# Side-chain swaps in a minibinder against TonB

The target is the energy transducer TonB from *Flavobacterium*.

Target sequence: MKKIILLILVFCAFQNAQSQTDSSKAQPNEDNSIYNSGGIEVKPEFKGGLNKFYEYIAKNYRSPDVPGLKGKLLISFVVEKDGSITDIKVLKDIGYGSGEEAIRILKNCPKWSPAEQNGKTVRCQFMLPIAIQTP

Starting binder sequence: SEELFLEIFLLFVDIMLEMLIERGLISSRQAERVMEKLEGMDFEEIERLMEEYERKYPNQEVEESSEDSYIAMFKQFYEFLERALQ

In silico complex, binder last:
């Protein structure tokens, strides 16, 4: 069971090294633009990081009742300024209710830490790949 | 961890390439070449590759969430990978 949003981890390592400013004073803003997660200054984050997010998925995802199914999903969603998950879209689905199950899990997802850009909280798009294998 | 990062990155690229093939935008052979080169890279090499991508395509606002806008973004990323991995 292997799940990804990789671009975020690589990008944060270098921007954090340059950013010693007082980013702890991030302020809400009225800009409703959706930012790409690649290259963002502070990534949106599930509590405990990416490992914990994939653990949450693994614990809660109900695989299709189809023996020997092997497939891949890609889901897009937005992490809002308050950390809630919205605008869930299934970009690649394998059928058998698998995309709908991913939506259910994300709708019930605990709030994330929101993204920040230029010292302000922003809406941020996230891409979630999921690999499915059934016995 | 670096292993989880690599696994997730390769999974994302694999799905992206499949979506581009389904749309007739690249061939299976083109996708296989990219995957083979990426699978041979370690974490540091992938990290440098992605830093180069970010420099060339700085963080951009996401337009309306249509499937076509996602495909255009994926094709841009594919073209970057193909050129960088020559």
């Amino acid at each position: 069971m292997k799940k990804i949003i990789l671009l975020i981890l690589v990008f944060c390592a270098f921007q954090n090294a340059q950013s010693q400013t007082d980013s702890s004073k991030a302020q809400p803003n009225e800009d409703n633009s959706i930012y790409n997660s690649g290259g963002i200054e502070v990534k949106p984050e599930f509590k405990g990081g990416l490992n914990k997010f994939y653990e949450y998925i693994a614990k809660n995802y109900r695989s299709p009742d189809v023996p020997g199914l092997k497939g891949k999903l890609l889901i897009s969603f937005v992490v809002e300024k308050d950390g809630s998950i919205t605008d869930i879209k299934v970009l690649k689905d394998i059928g058998y209710g698998s995309g709908e199950e991913a939506i259910r899990i994300l709708k019930n997802c605990p709030k994330w830490s929101p993204a920040e850009q230029n010292g302000k909280t922003v809406r941020c798009q996230f891409m979630l790949p999921i690999a499915i294998q059934t016995p | 961890s670096e292993e989880l990062f690599l696994e997730i990155f390769l999974l994302f690229v694999d799905i992206m390439l499949e979506m581009l093939i389904e749309r007739g935008l690249i061939s299976s052979r083109q996708a296989e070449r990219v995957m083979e080169k990426l699978e041979g890279m370690d974490f540091e090499e992938i990290e440098r590759l992605m830093e180069e991508y970010e420099r060339k395509y700085p963080n951009q606002e996401v337009e309306e969430s249509s499937e076509d806008s996602y495909i255009a973004m994926f094709k841009q990323f594919y073209e970057f990978l193909e050129r960088a991995l020559q």

All structures, and the direction of every change in binding, are computational predictions that no measurement has confirmed.

## Trial 1: L11R/F74M

The parent, meaning the best design so far, is at first the starting binder. Its L11, in helix 1, lies against target K72, P129, I130 and A131, and its F74, in helix 4, against target L74 and M127.

Predicted binding is greatly reduced, and the parent stays. R11 keeps only target P129 and A131, while M74 merely grazes target L74 and L91. A charged group probably suits the leucine's largely nonpolar site poorly, although either swap could contribute.

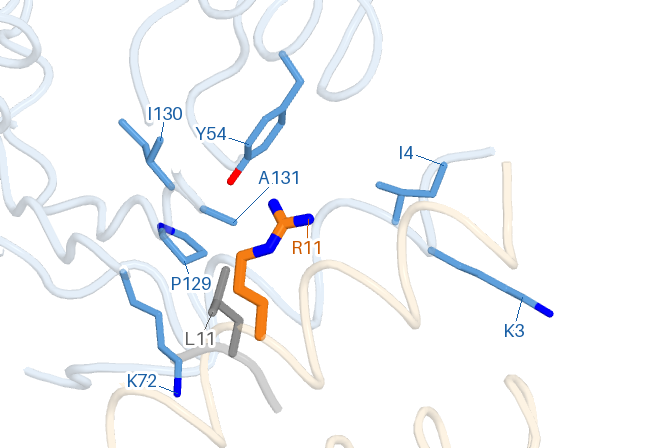
L11R beside target K72, P129, I130 and A131, with the old side chain gray, the new one orange and target residues blue. Here and below, any dashes link polar atoms that lie close in one sampled model; only those that persist from model to model count as bonds in the text.

## Trial 2: F12Y/S65H

Binder F12, in helix 1, touches target L74, and the binder's loop residue S65 brushes target D87 and K89.

Predicted binding is essentially unchanged, so neither swap is kept. In a shifted pose, Y12 meets target F11, L74 and M127, while H65 hardly reaches target K89. Tyrosine preserves the aromatic ring, which may be why it is tolerated.

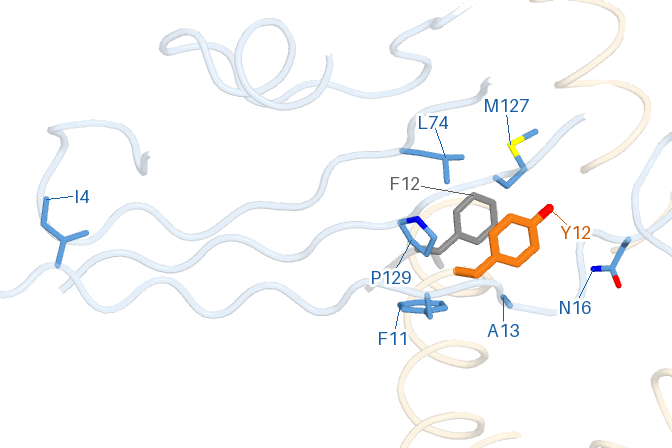
F12Y with target F11, L74, M127 and P129.

## Trial 3: L10T/I15D

Both swaps fall in helix 1, where L10 has no steady contact and I15 sits among target K72, L74, K92 and P129.

The pair sharply reduces predicted binding and is discarded. T10 remains out of contact, and D15 touches both target lysines but loses L74 and P129. The nearby positive charges apparently cannot compensate for lost hydrophobic packing, and both new residues may also weaken the helix.

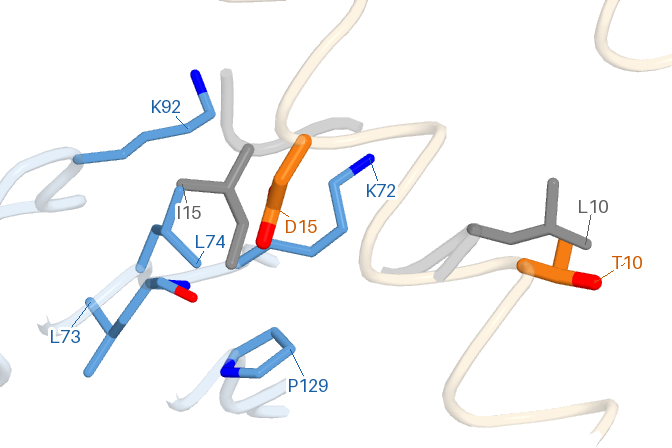
I15D and L10T, shown with target K72, L74, K92 and P129.

## Trial 4: Q60F/F74E

Q60, in the binder's loop, shares a backbone hydrogen bond with target N36, while binder F74 covers target L74 and M127.

Predicted binding is reduced, and the parent stands. F60 still bonds to target N36 through its backbone, but E74 only skims target L74. The likelier cause is the carboxylate, a poor substitute for a ring on a nonpolar patch.

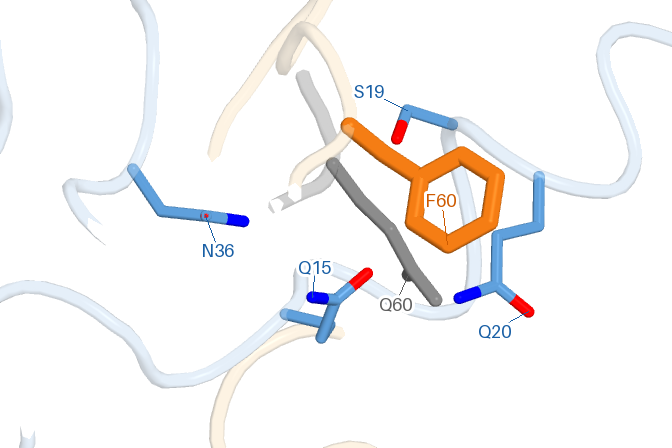
Q60F near target Q15 and N36, with the old binder laid onto the new pose.

## Trial 5: L4K/E51Q

L4, early in binder helix 1, rests on target N51. E51, in helix 3, makes glancing contact with target F14.

With predicted binding about unchanged, the swaps are dropped. K4 lightly touches target L6, N51 and Y54, and Q51 has no steady partner. Neither original side chain seems to contribute much.

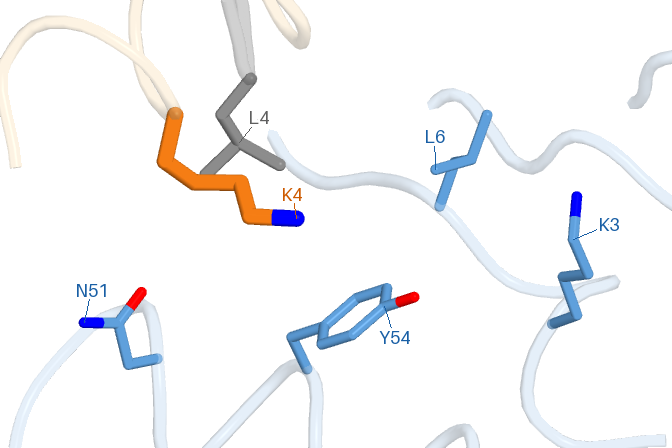
L4K beside target L6, N51 and Y54.

## Trial 6: L4W/L11R

Two helix 1 leucines are replaced: L4, next to target N51, and L11, next to target K72, P129, I130 and A131.

Predicted binding is strongly reduced, so the parent remains. W4 reaches target N51 and Y54, but R11 has no steady contact in the shifted pose. Two large losses now share L11R, which implicates the arginine without isolating it.

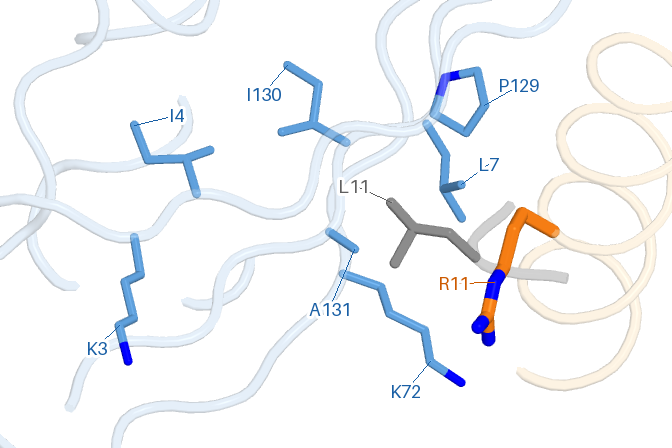
L11R with target K72, P129, I130 and A131.

## Trial 7: F5R/N59Y

F5, in binder helix 1, has no lasting contact. N59, in the loop, touches target N36 and G39 and hydrogen-bonds to the N36 backbone.

The swaps leave predicted binding roughly unchanged and are not retained. R5 grazes target V10, and Y59 gives up the hydrogen bond while lying against target Y35 and G39. Aromatic packing may offset the lost polar contact.

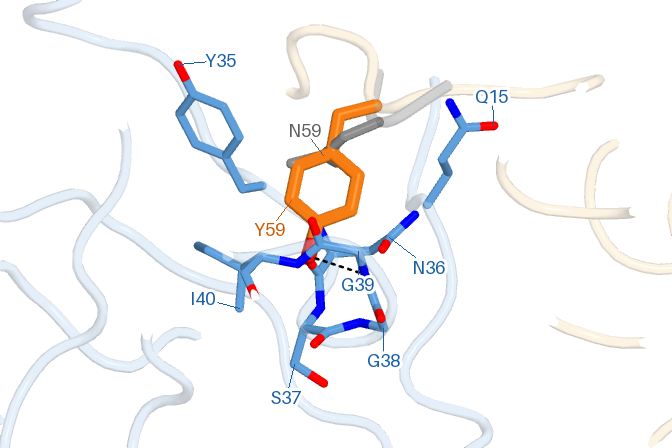
N59Y near target Y35, N36 and G39, with the old binder superimposed on the new pose.

## Trial 8: F5I/F74A

Two binder phenylalanines are exchanged: F5, which has no steady partner, and F74, which meets target L74 and M127.

A large reduction in predicted binding follows, and the parent is kept. I5 picks up target K3, whereas A74 loses steady contact altogether. A methyl group is probably too small to cover the hydrophobic patch, though a cost from F5I cannot be excluded.

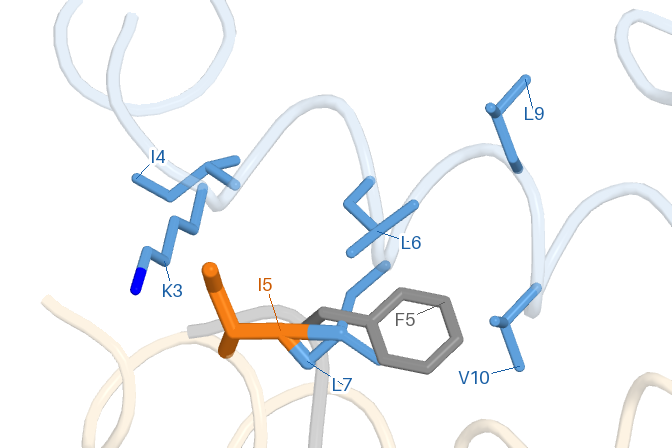
F5I with target K3, I4, L6 and L7.

## Trial 9: E61L/V62L

In the binder's loop, E61 hydrogen-bonds to target S33 but sits near the like charge of target D31. Binder V62 touches target N36 and Q125 and pairs its backbone with that of target I34.

Predicted binding is effectively unchanged, and the swaps are set aside. L61 contacts target S33 and Y35, while L62 contacts target Q15, I34 and Q125. The backbone bond survives, which may explain the tolerance. Removing the charge repulsion brings no evident gain in this pair.

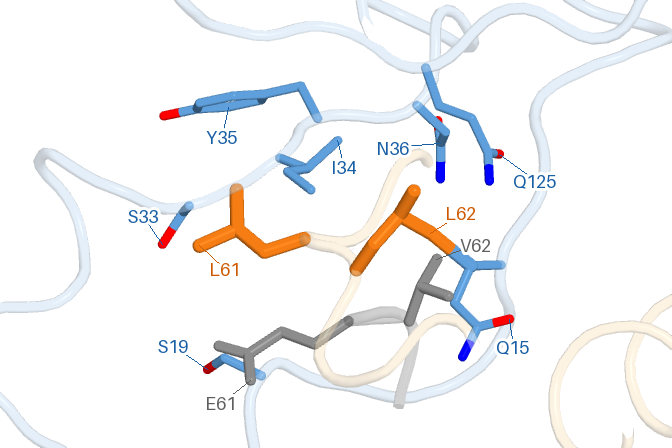
V62L and E61L alongside target S33, I34, Y35 and Q125.

## Trial 10: M19I/E61P

M19, in binder helix 1, leans on target L91 and K92. Binder E61 bonds to target S33, close to the acidic target D31.

Predicted binding is improved, and this design becomes the parent. I19 keeps only target K92, and P61 rests against target S33 and Y35. The pose shifts, adding a salt bridge from binder E18 to target K92, a backbone hydrogen bond from binder S65 to target K89, and contact between binder M73 and target A13.

Leucine at 61 also removes the charge and reaches the same partners, without a gain in trial 9. Proline may therefore help by stiffening the loop, although its effect cannot be separated from that of M19I.

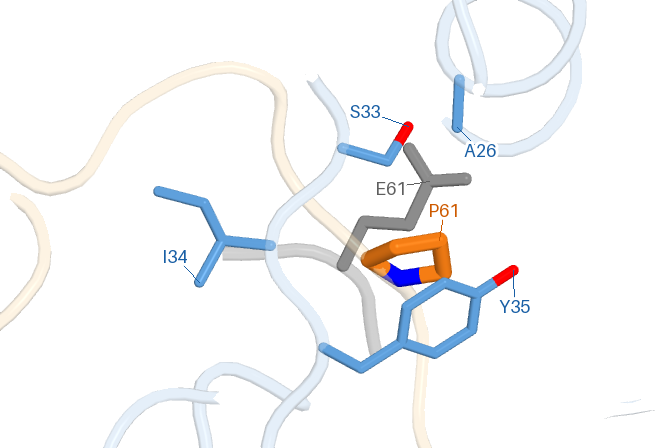
E61P beside target S33, I34 and Y35, with the old binder laid onto the new pose.

## Trial 11: F12N/E22R

In helix 1 of the new parent, F12 contacts target F11, L74 and M127, and E22 forms a salt bridge with target K92.

These swaps greatly reduce predicted binding and are discarded. N12 touches target L9 and P129 instead, binder L11 loses target I130 and A131, and R22 places a positive charge beside target K92. Lost nonpolar packing and charge repulsion are both plausible causes.

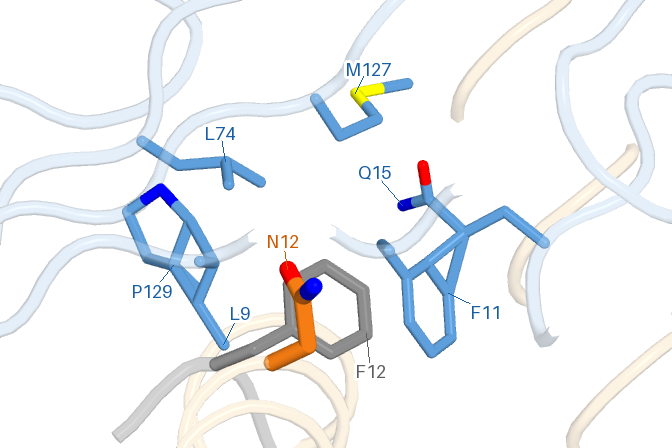
F12N among target L9, F11, L74, M127 and P129.

## Trial 12: I8V/E18P

Also in binder helix 1, I8 lies against target L50 and Y54, and E18 forms salt bridges with target K72 and K92.

Predicted binding is reduced, leaving the parent in place. V8 contacts target Y54 and P129, while P18 has no steady partner. Proline is the likelier culprit, since it removes the salt bridges and lacks the amide hydrogen that a helix uses.

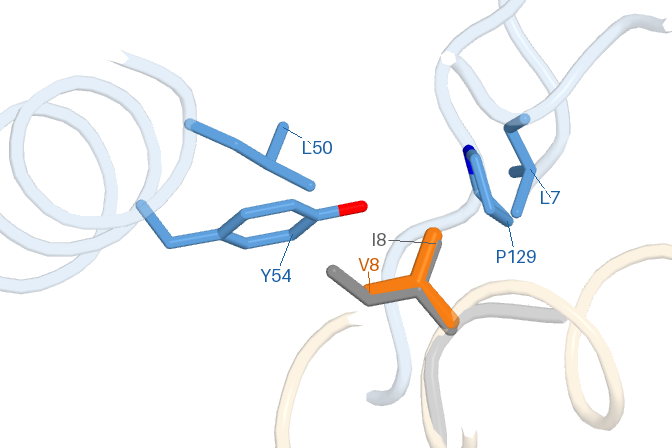
I8V with target L50, Y54 and P129.

## Trial 13: L4F/S65V

Binder L4 touches target N51. In the loop, S65 hydrogen-bonds to target Q125 and makes a backbone hydrogen bond to target K89.

The pair improves predicted binding and is carried forward in a new parent. F4 spans target L50, N51 and Y54, and V65 nestles against target I34, K89 and Q125. Binder F5 also gains target L50, and binder F12 and F77 gain target F14. Broader nonpolar contact probably outweighs the lost hydrogen bonds, but neither swap is tested alone.

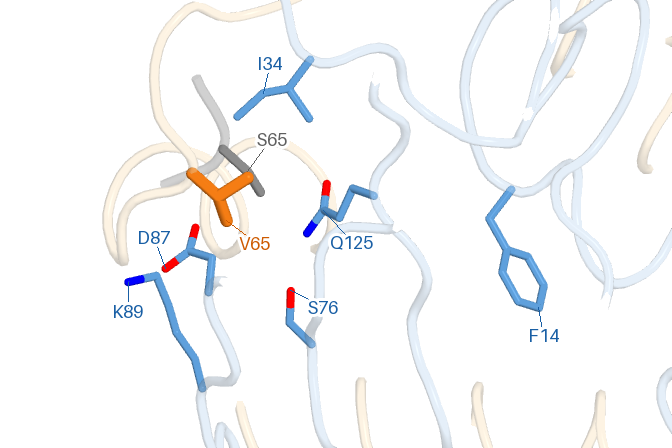
S65V among target I34, D87, K89 and Q125.

## Trial 14: F9Y/D14Y

In binder helix 1, F9 meets target F11 and F14, and D14 makes a salt bridge with target K72.

Predicted binding stays about unchanged, so the parent is retained. Y9 only brushes target F11, and Y14 lies along target K72, which also loses its bridge to binder E18. The contacts do not explain why these losses cost so little.

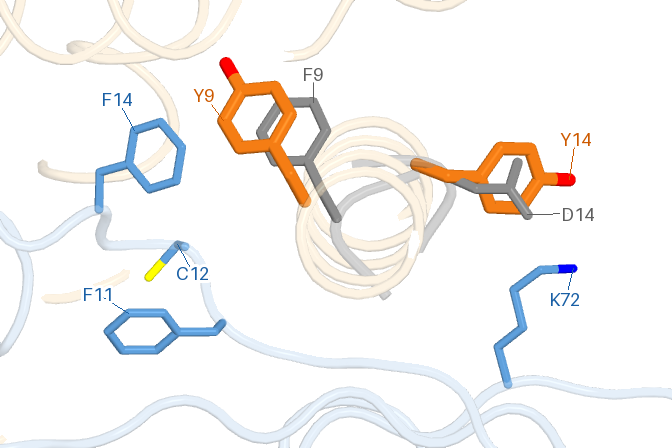
F9Y and D14Y with target F11, F14 and K72.

## Trial 15: E18D/V62Q

Binder E18 pairs with the charge of target K72 and touches target K92, while binder V62 holds its backbone bond to target I34.

Predicted binding is practically unchanged, and neither swap is adopted. D18 keeps the salt bridge, and Q62 keeps the backbone bond while adding a hydrogen bond to target Q125. Preserving the main interactions probably makes both swaps tolerable.

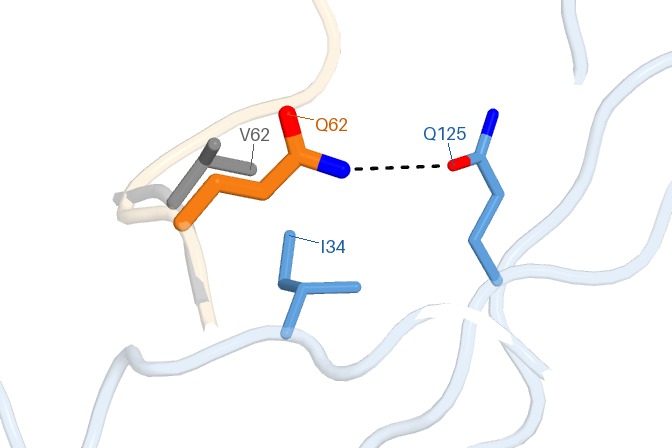
V62Q beside target I34 and Q125.

## Trial 16: M50L/V65T

M50, in binder helix 3, touches target F14. The loop's V65 sits against target I34, K89 and Q125.

The parent stays, as predicted binding is nearly unchanged. In a shifted pose, binder L50 meets target V10, and T65 trades its packing for a hydrogen bond to target D87. The trade may be even, or the gain in trial 13 may owe more to L4F.

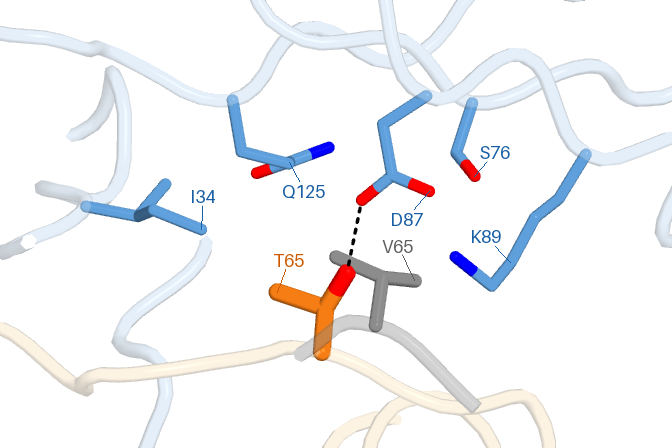
V65T with target I34, D87, K89 and Q125.

## Trial 17: Y53H/F74L

Y53, in binder helix 3, rests on target F14, and binder F74 on target L74 and M127.

Predicted binding is largely unchanged, and the swaps are not kept. H53 has no steady contact, but binder L74 still reaches target M127, and binder I19 gains target L74 and L91 as the pose shifts. Leucine seems to supply nonpolar bulk that alanine and glutamate lack. Methionine, tried only with L11R, cannot be judged.

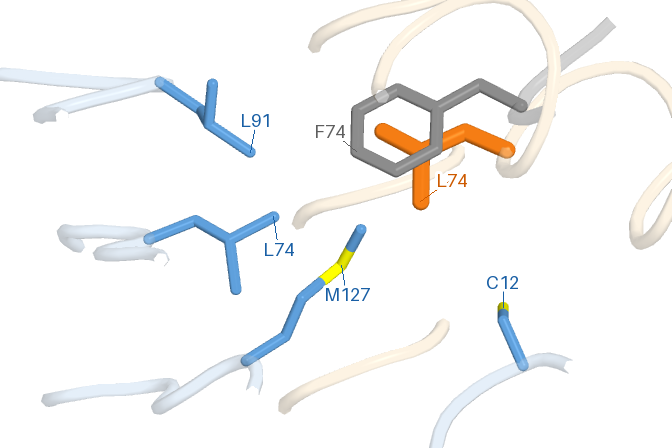
F74L near target L74, L91 and M127.

## The final design

The best design comes from trial 13 and carries L4F/M19I/E61P/S65V. Its predicted binding is greatly improved over the start, and its interface is modelled with confidence.

Final binder sequence: SEEFFLEIFLLFVDIMLEILIERGLISSRQAERVMEKLEGMDFEEIERLMEEYERKYPNQPVEEVSEDSYIAMFKQFYEFLERALQ

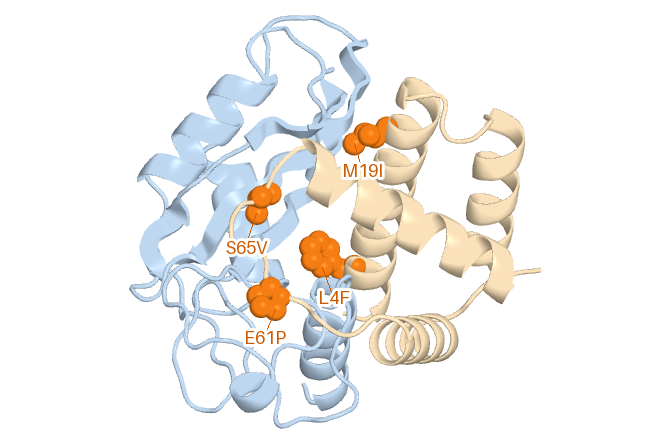
The final complex, with the target pale blue, the binder pale orange and side chains that differ from the start as orange spheres.

## What this target wants from a binder

Because every trial pairs two swaps, preferences at single positions are inferences. The predictions chiefly favor a hydrophobic face, made of binder L11, F12, I15 and F74, over the target surface around L74, M127 and P129. Positions 11 and 15 suit aliphatic side chains, 12 an aromatic ring, and 74 phenylalanine or leucine. Phenylalanine at 4 extends this face across target L50 and Y54, and isoleucine at 19 adjoins target K92.

Acidic residues at binder 14, 18 and 22 complement target K72 and K92, although the bridges to K72 appear dispensable. In the binder's loop, the predictions favor proline at 61 and valine or threonine at 65. Position 62 accepts varied side chains while its backbone bonds to target I34.

The changes to avoid, by these predictions, are charged or small polar residues in the hydrophobic face, alanine at 74, proline within helix 1, and a positive charge facing target K92.